How does a nanobody hold a surface that is oily in one place and charged just beside it? Our target, an XRE family transcriptional regulator from Haemophilus parahaemolyticus, offers a helical face of small and nonpolar side chains, bordered by acids and arginines. Covering the nonpolar part is generally favorable, but a charge that loses its water needs a new partner. Every structure and outcome we discuss is a computed view of that interface, and none comes from an experiment.

Here is the target: MDNLKPNAKEFYNPSPEYISGLIAIIQNKTGFSLAKIDYMLGLSRGTLRNYMRDPQTDERYRPHPYTVQFTLEELIKNLQAEKSE

And here is the starting nanobody: QVQLQESGGGLVQAGGSLRLSCAASGNISGLISTGWYRQAPGKEREFVAGILRSGFTGYADSVKGRFTISRDNAKNTVYLQMNSLKPEDTAVYYCAVIISDEDDDDDLGLYWGQGTQVTVSS

Numbering runs sequentially along each chain, with no antibody scheme. At the start, the binder's framework residues Y37, F47 and W112 lie against the target helix running through E17 to N28. CDR2 meets target E17 and D54, while CDR3 covers target L34 and M52 and pairs its aspartates with target R45 and R53. Each round mutates the best design so far, which we call the working design.

## Round 1: G50Y and D106H

Our first entry is G50Y with D106H: a large predicted regression from the working design. Binder G50 only grazes target E17, whereas binder D106 forms a salt bridge with target R45 and a backbone hydrogen bond with L34. The variant cannot be placed with confidence, so crowding by tyrosine and loss of the negative charge are both only possible causes.

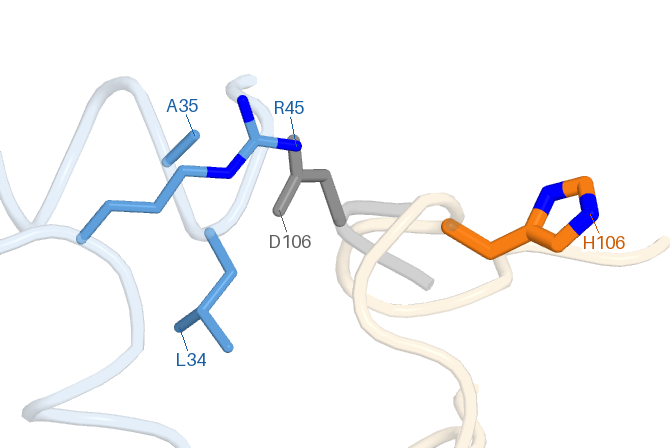
Binder D106H beside target L34, A35 and R45, with the old side chain gray, the new one orange and target residues blue. Each close-up shows one of several predicted models, with close polar atoms joined by dashes; the description keeps to bonds found in a majority of the models.

## Round 2: S54R and D106G

After S54R and D106G, the binder is expected to show a large loss in affinity. These remove the serine that hydrogen-bonds to target D54 and the aspartate that pairs with target R45. Glycine may also loosen CDR3, but we have no reliable complex in which to check.

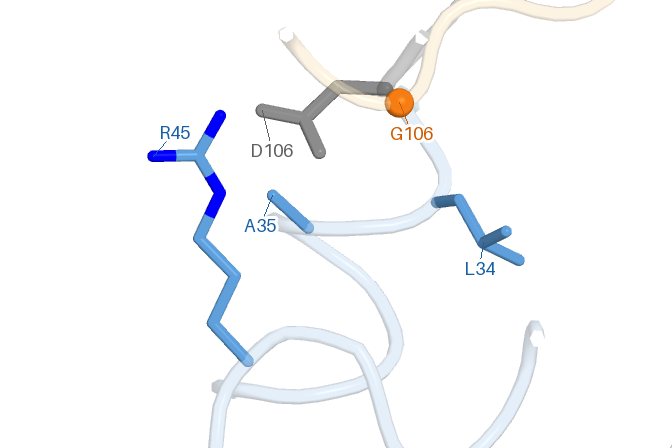
Binder D106G, laid onto the earlier design's pose, near target L34, A35 and R45.

## Round 3: G50D and L108Y

We check G50D with L108Y in silico, and it looks like a major downgrade. Binder L108 normally rests on target L34 and M52, a natural nonpolar match. With no dependable placement for the variant, we can only infer that tyrosine fits less well, or that an acid at position 50 repels target E17.

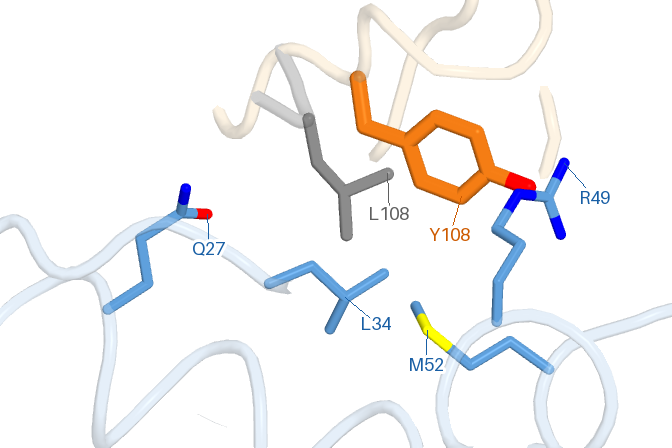
Binder L108Y, laid onto the earlier design's pose, among target Q27, L34, R49 and M52.

## Round 4: G58A and L108S

Upon G58A and L108S, the complex is predicted to form far less readily, and its geometry becomes uncertain. The backbone of binder G58 hydrogen-bonds to target E17, and an added methyl group might disturb that approach. Serine, meanwhile, would offer target L34 and M52 much less nonpolar surface than leucine does.

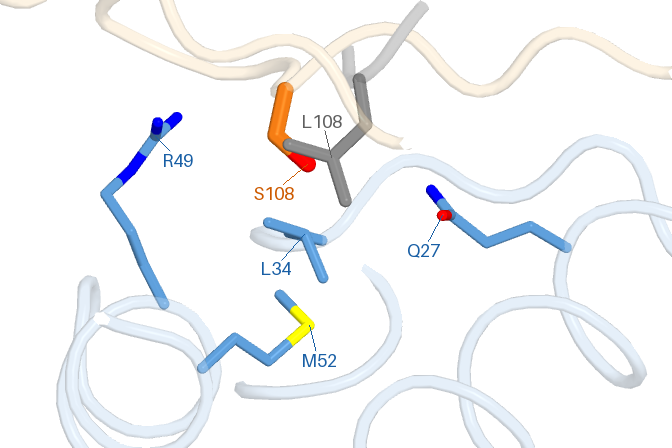
Binder L108S with target Q27, L34, R49 and M52.

## Round 5: G50S, L52D and D106N

Next come G50S, L52D and D106N: a steep computed regression, with no trustworthy binding mode. Binder L52 lies against target E17 and D54, so aspartate would put a negative charge between two others. Asparagine at 106 also cannot form the salt bridge to target R45. Either could matter, as could the serine.

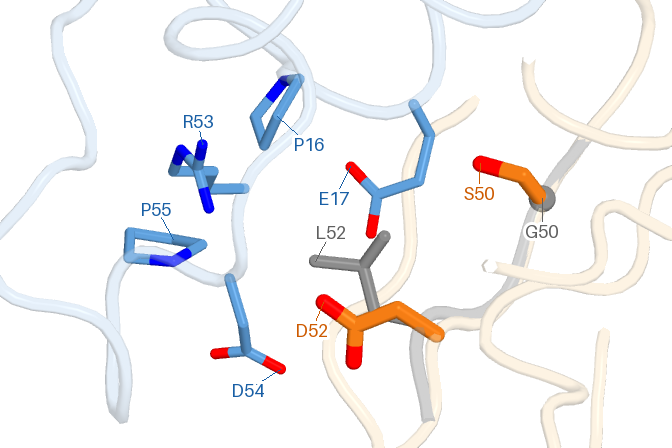
Binder L52D and G50S, laid onto the earlier design's pose, near target E17, R53 and D54.

## Round 6: I32N and L108P

After I32N and L108P, predicted affinity falls sharply. Binder I32, in CDR1, only brushes target R49 and M52. Proline at 108 would restrict the CDR3 backbone and give up leucine's reach toward target L34 and M52, although the variant's position is too uncertain to confirm this.

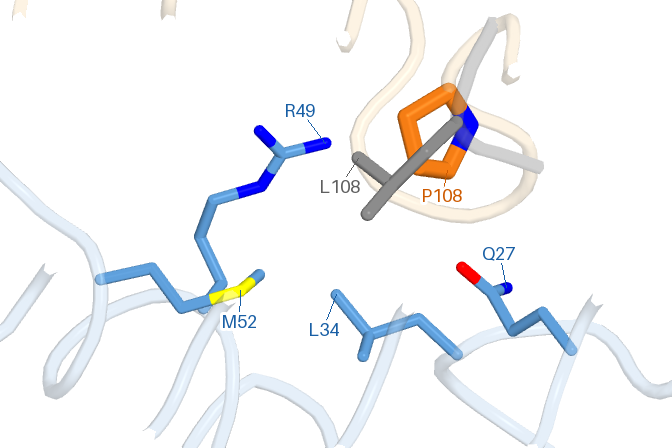
Binder L108P beside target Q27, L34, R49 and M52.

## Round 7: L52W, S54I and L110T

Checked computationally, L52W, S54I and L110T look like a severe downgrade, and no convincing complex emerges. CDR2 gains bulk beside target E17 and D54 and loses the hydroxyl that bonds to D54. Threonine also shortens the binder side chain lying on target A24, Q27 and N28. We cannot separate these effects.

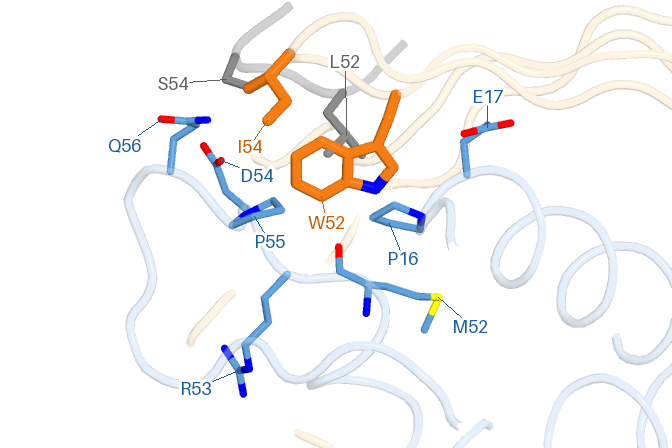
Binder L52W and S54I near target E17, D54, P55 and Q56.

## Round 8: L52G and L110P

With L52G and L110P, the modelled complex forms far less readily, so we still hold the starting design. Binder G52 trades leucine's packing on target E17 and D54 for a backbone hydrogen bond to E17. Binder P110 keeps target A24 and Q27 but loses N28. Elsewhere, binder I98 leaves target M52, and new CDR3 contacts, including a salt bridge from E102 to target R60, apparently fail to compensate.

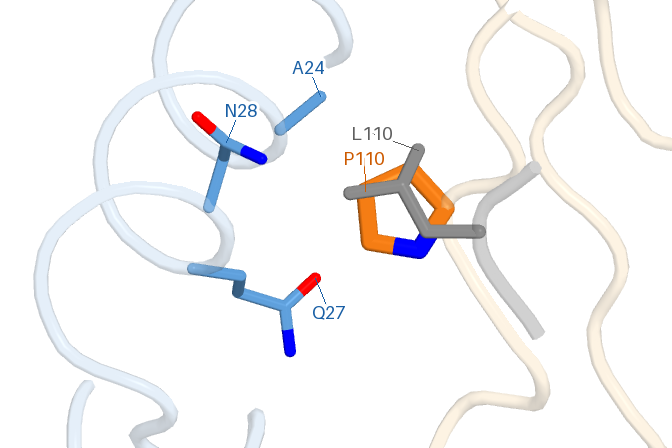
Binder L110P against target A24, Q27 and N28.

## Round 9: F56L and L110N

Our next entry is F56L with L110N: a predicted improvement, and we carry both forward. In CDR2, phenylalanine lies on target P16, P55 and Q56, while its replacement touches E17 and P55. In CDR3, asparagine exchanges leucine's packing for a hydrogen bond to target Q27, a reasonable pairing of amides. Binder S54 also gains a hydrogen bond to target Q56, though binder W112 loses its bond to target N28. Neither mutation can claim the gain alone.

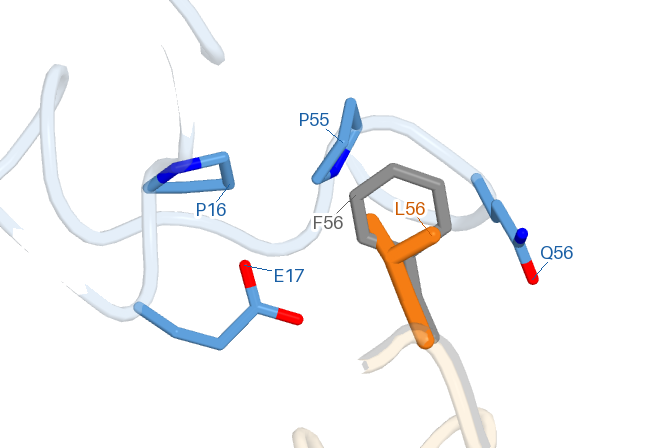
Binder F56L among target P16, E17, P55 and Q56.

## Round 10: S54R and L56R

After S54R and L56R, the binder is expected to roughly match the working design in affinity, and we keep neither. Binder R56 gains a salt bridge with target E17, but binder R54 gives up hydrogen bonds to target D54 and Q56 and merely leans on T57. The gain and loss plausibly cancel.

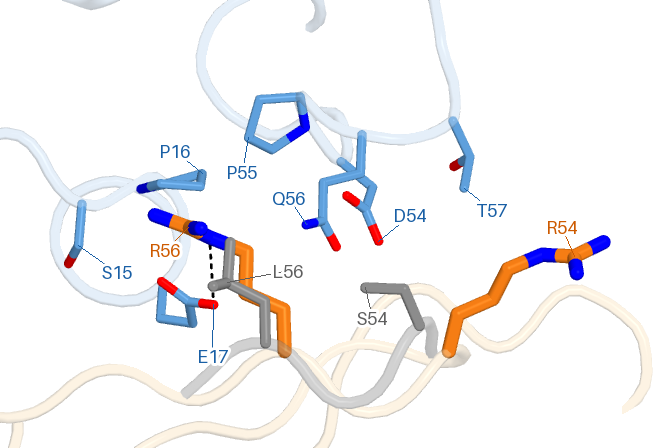
Binder L56R and S54R with target E17, D54, Q56 and T57.

## Round 11: I32S and L108Y

We test I32S with L108Y in silico, and it looks like a substantial downgrade. Binder S32 makes no lasting contact, while Y108 touches the same target residues as leucine: L34, R49 and M52. Binder I98, however, loses target A24 and M52, even as CDR3 gains backbone hydrogen bonds to target R49. Perhaps the larger ring unsettles neighboring packing, though the serine could also be responsible.

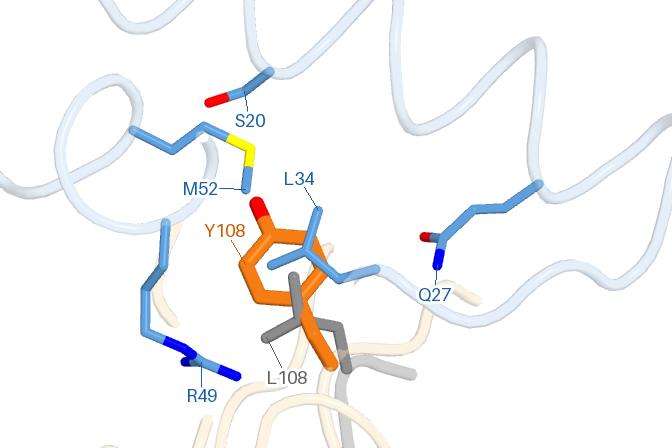
Binder L108Y among target S20, Q27, L34, R49 and M52.

## Round 12: I51R, D105L and N110D

Upon I51R, D105L and N110D, the complex is predicted to form much less readily, with no settled arrangement. Binder D105 makes salt bridges to target R49 and R53, which leucine cannot replace. The other mutations add charge at binder 51, which scarcely meets target E17, and at binder 110, which bonds to target Q27. The lost salt bridges are a plausible cause, but not an isolated one.

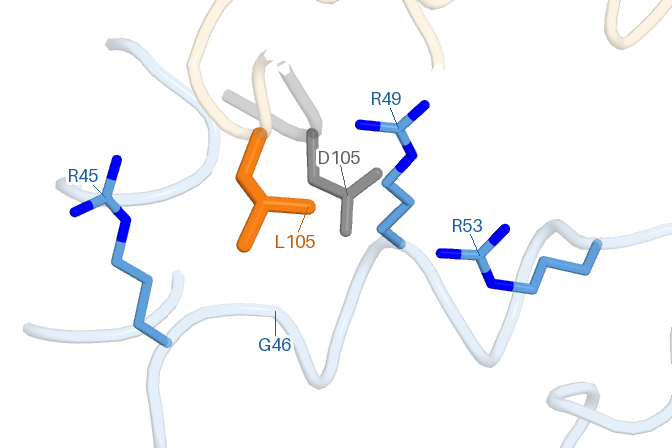
Binder D105L near target R45, G46, R49 and R53.

## Round 13: G50I and N110M

Now G50I with N110M: a large computed regression. Methionine lacks the amide that hydrogen-bonds to target Q27, and isoleucine adds a branched side chain near target E17, where glycine has none. Space at binder position 50 may be tight, but the variant yields no credible pose to show it.

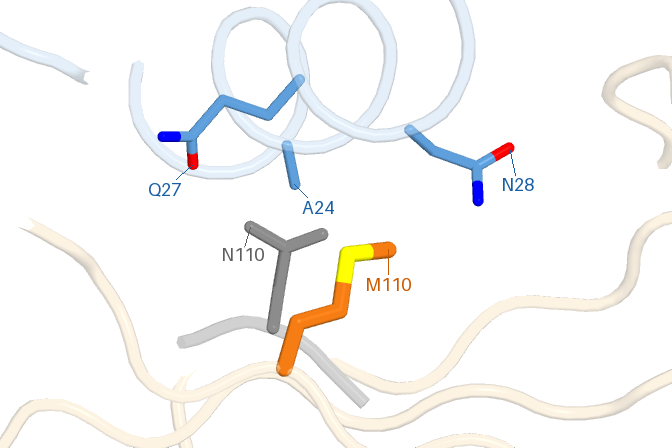
Binder N110M beside target A24, Q27 and N28.

## Round 14: S33L and S100E

After S33L and S100E, the binder shows a predicted gain in affinity, and both join the working design. In CDR1, S33 has no consistent partner, whereas leucine reaches target E17 and S20. In CDR3, S100 only skims target R49, whereas the longer, negative glutamate forms a salt bridge with it. Binder N110 also shifts its hydrogen bond from target Q27 to the backbone of A24. Both mutations put idle positions to use, and either or both may explain the gain.

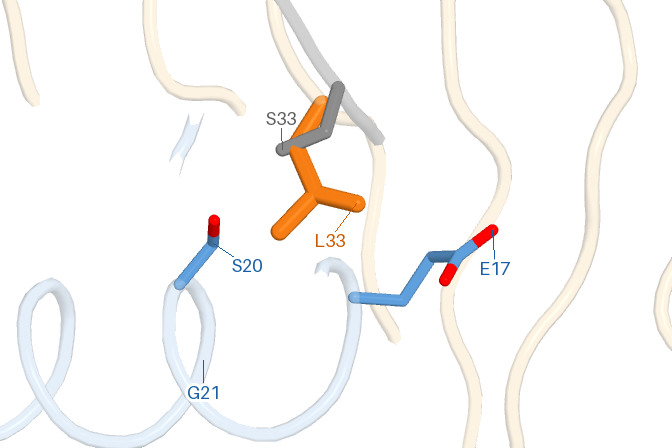
Binder S33L with target E17, S20 and G21.

## Round 15: L56S and N110L

Checked in silico, L56S with N110L looks like a wash, so the working design stands. Binder S56 swaps packing on target E17 and P55 for a hydrogen bond to E17. Binder L110 makes the opposite trade, dropping a hydrogen bond to rest on target A24, Q27 and N28. Framework contacts shift too, with no evident net benefit.

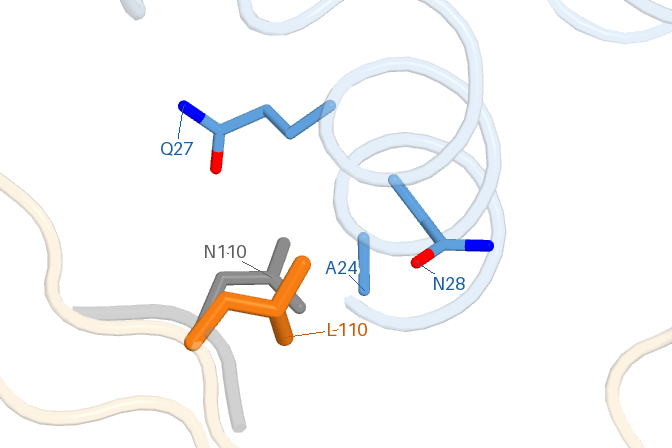
Binder N110L against target A24, Q27 and N28.

## Round 16: I32L, L52H and L56S

Upon I32L, L52H and L56S, the modelled complex forms more readily, and we keep all three. Where binder L52 simply lies against target E17 and D54, histidine also reaches P16, R53 and P55 of the target and hydrogen-bonds to its E17 and the backbone of its M52. Binder S56 bonds to target E17 too, while binder L32 stays peripheral. Histidine seems well suited because it combines a flat packing surface with polar nitrogens, but no variant tests it alone.

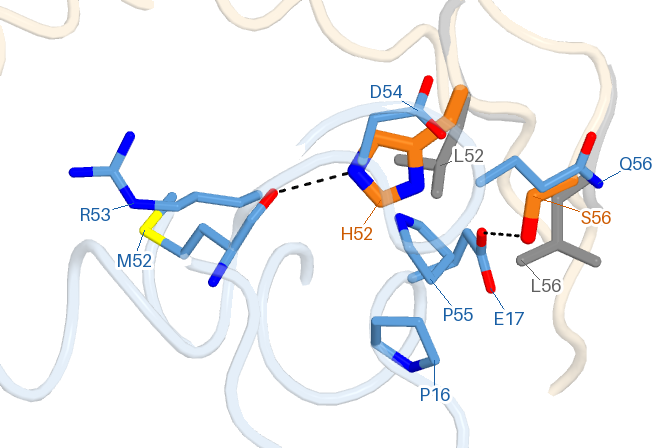
Binder L52H and L56S among target P16, E17, M52, D54 and P55.

## Round 17: G50F and L108Y

Here the entry is G50F with L108Y: a large predicted regression, and we keep neither. Aromatic rings replace the glycine near target E17 and the leucine on target L34, R49 and M52. Crowding is a reasonable guess, though no reliable placement is available to inspect.

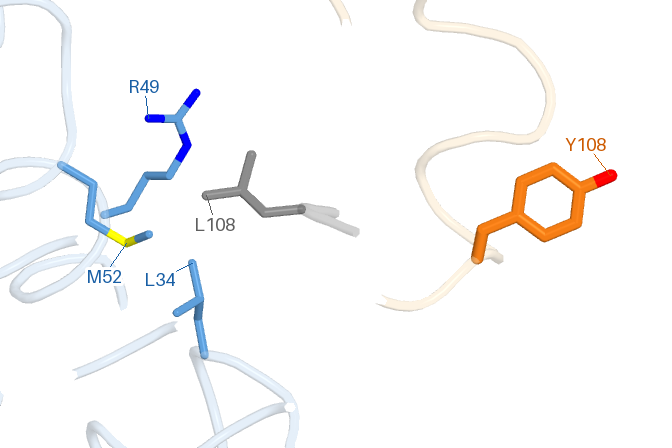
Binder L108Y, laid onto the earlier design's pose, beside target L34, R49 and M52.

## What this target asks of a binder

The best design overall comes from round 16 and differs from the start by I32L, S33L, L52H, F56S, S100E and L110N. It is predicted to be far better than the starting nanobody, with a confidently modelled interface.

Its sequence is: QVQLQESGGGLVQAGGSLRLSCAASGNISGLLLTGWYRQAPGKEREFVAGIHRSGSTGYADSVKGRFTISRDNAKNTVYLQMNSLKPEDTAVYYCAVIIEDEDDDDDLGNYWGQGTQVTVSS

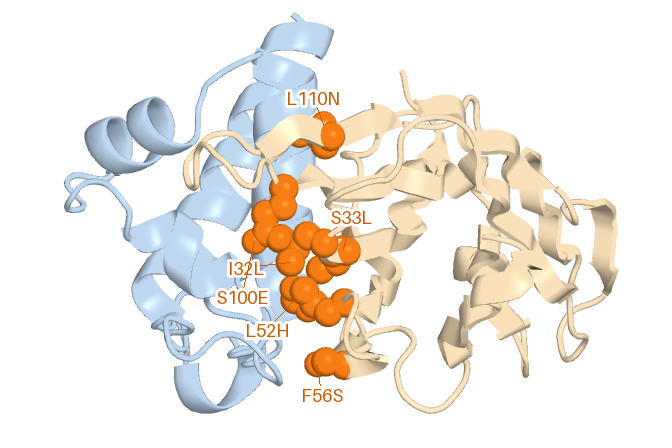
The whole final complex, with the target pale blue, the binder pale orange and side chains that differ from the start as orange spheres.

So what do the predictions favor? First, a nonpolar core: binder Y37, F47 and W112 on the target helix, I98 on target A24 and M52, and leucine at 108 on target L34 and M52. Second, compact hydrogen-bonding partners for the target's acids: binder H52, S56 and the G58 backbone for E17, with binder L33 packed alongside, and binder S54 for D54. Third, acids in CDR3, with E100 pairing with target R49 and D105 with target R49, R53 and R60. Binder positions 56 and 110 appear more forgiving, since packing and hydrogen bonding can each serve there.

The predictions also favor leaving binder G50, L108, D105 and D106 alone, although D106 is not among the final design's main contacts. Every variant that changes one of them fares far worse, as do those with aspartate, tryptophan or glycine at 52, or proline at 110. Those mutations always arrive with others, so each warning is an inference. On this evidence, the favored binder keeps its glycine at 50, preserves its nonpolar packing and gives the target's bordering charges a partner.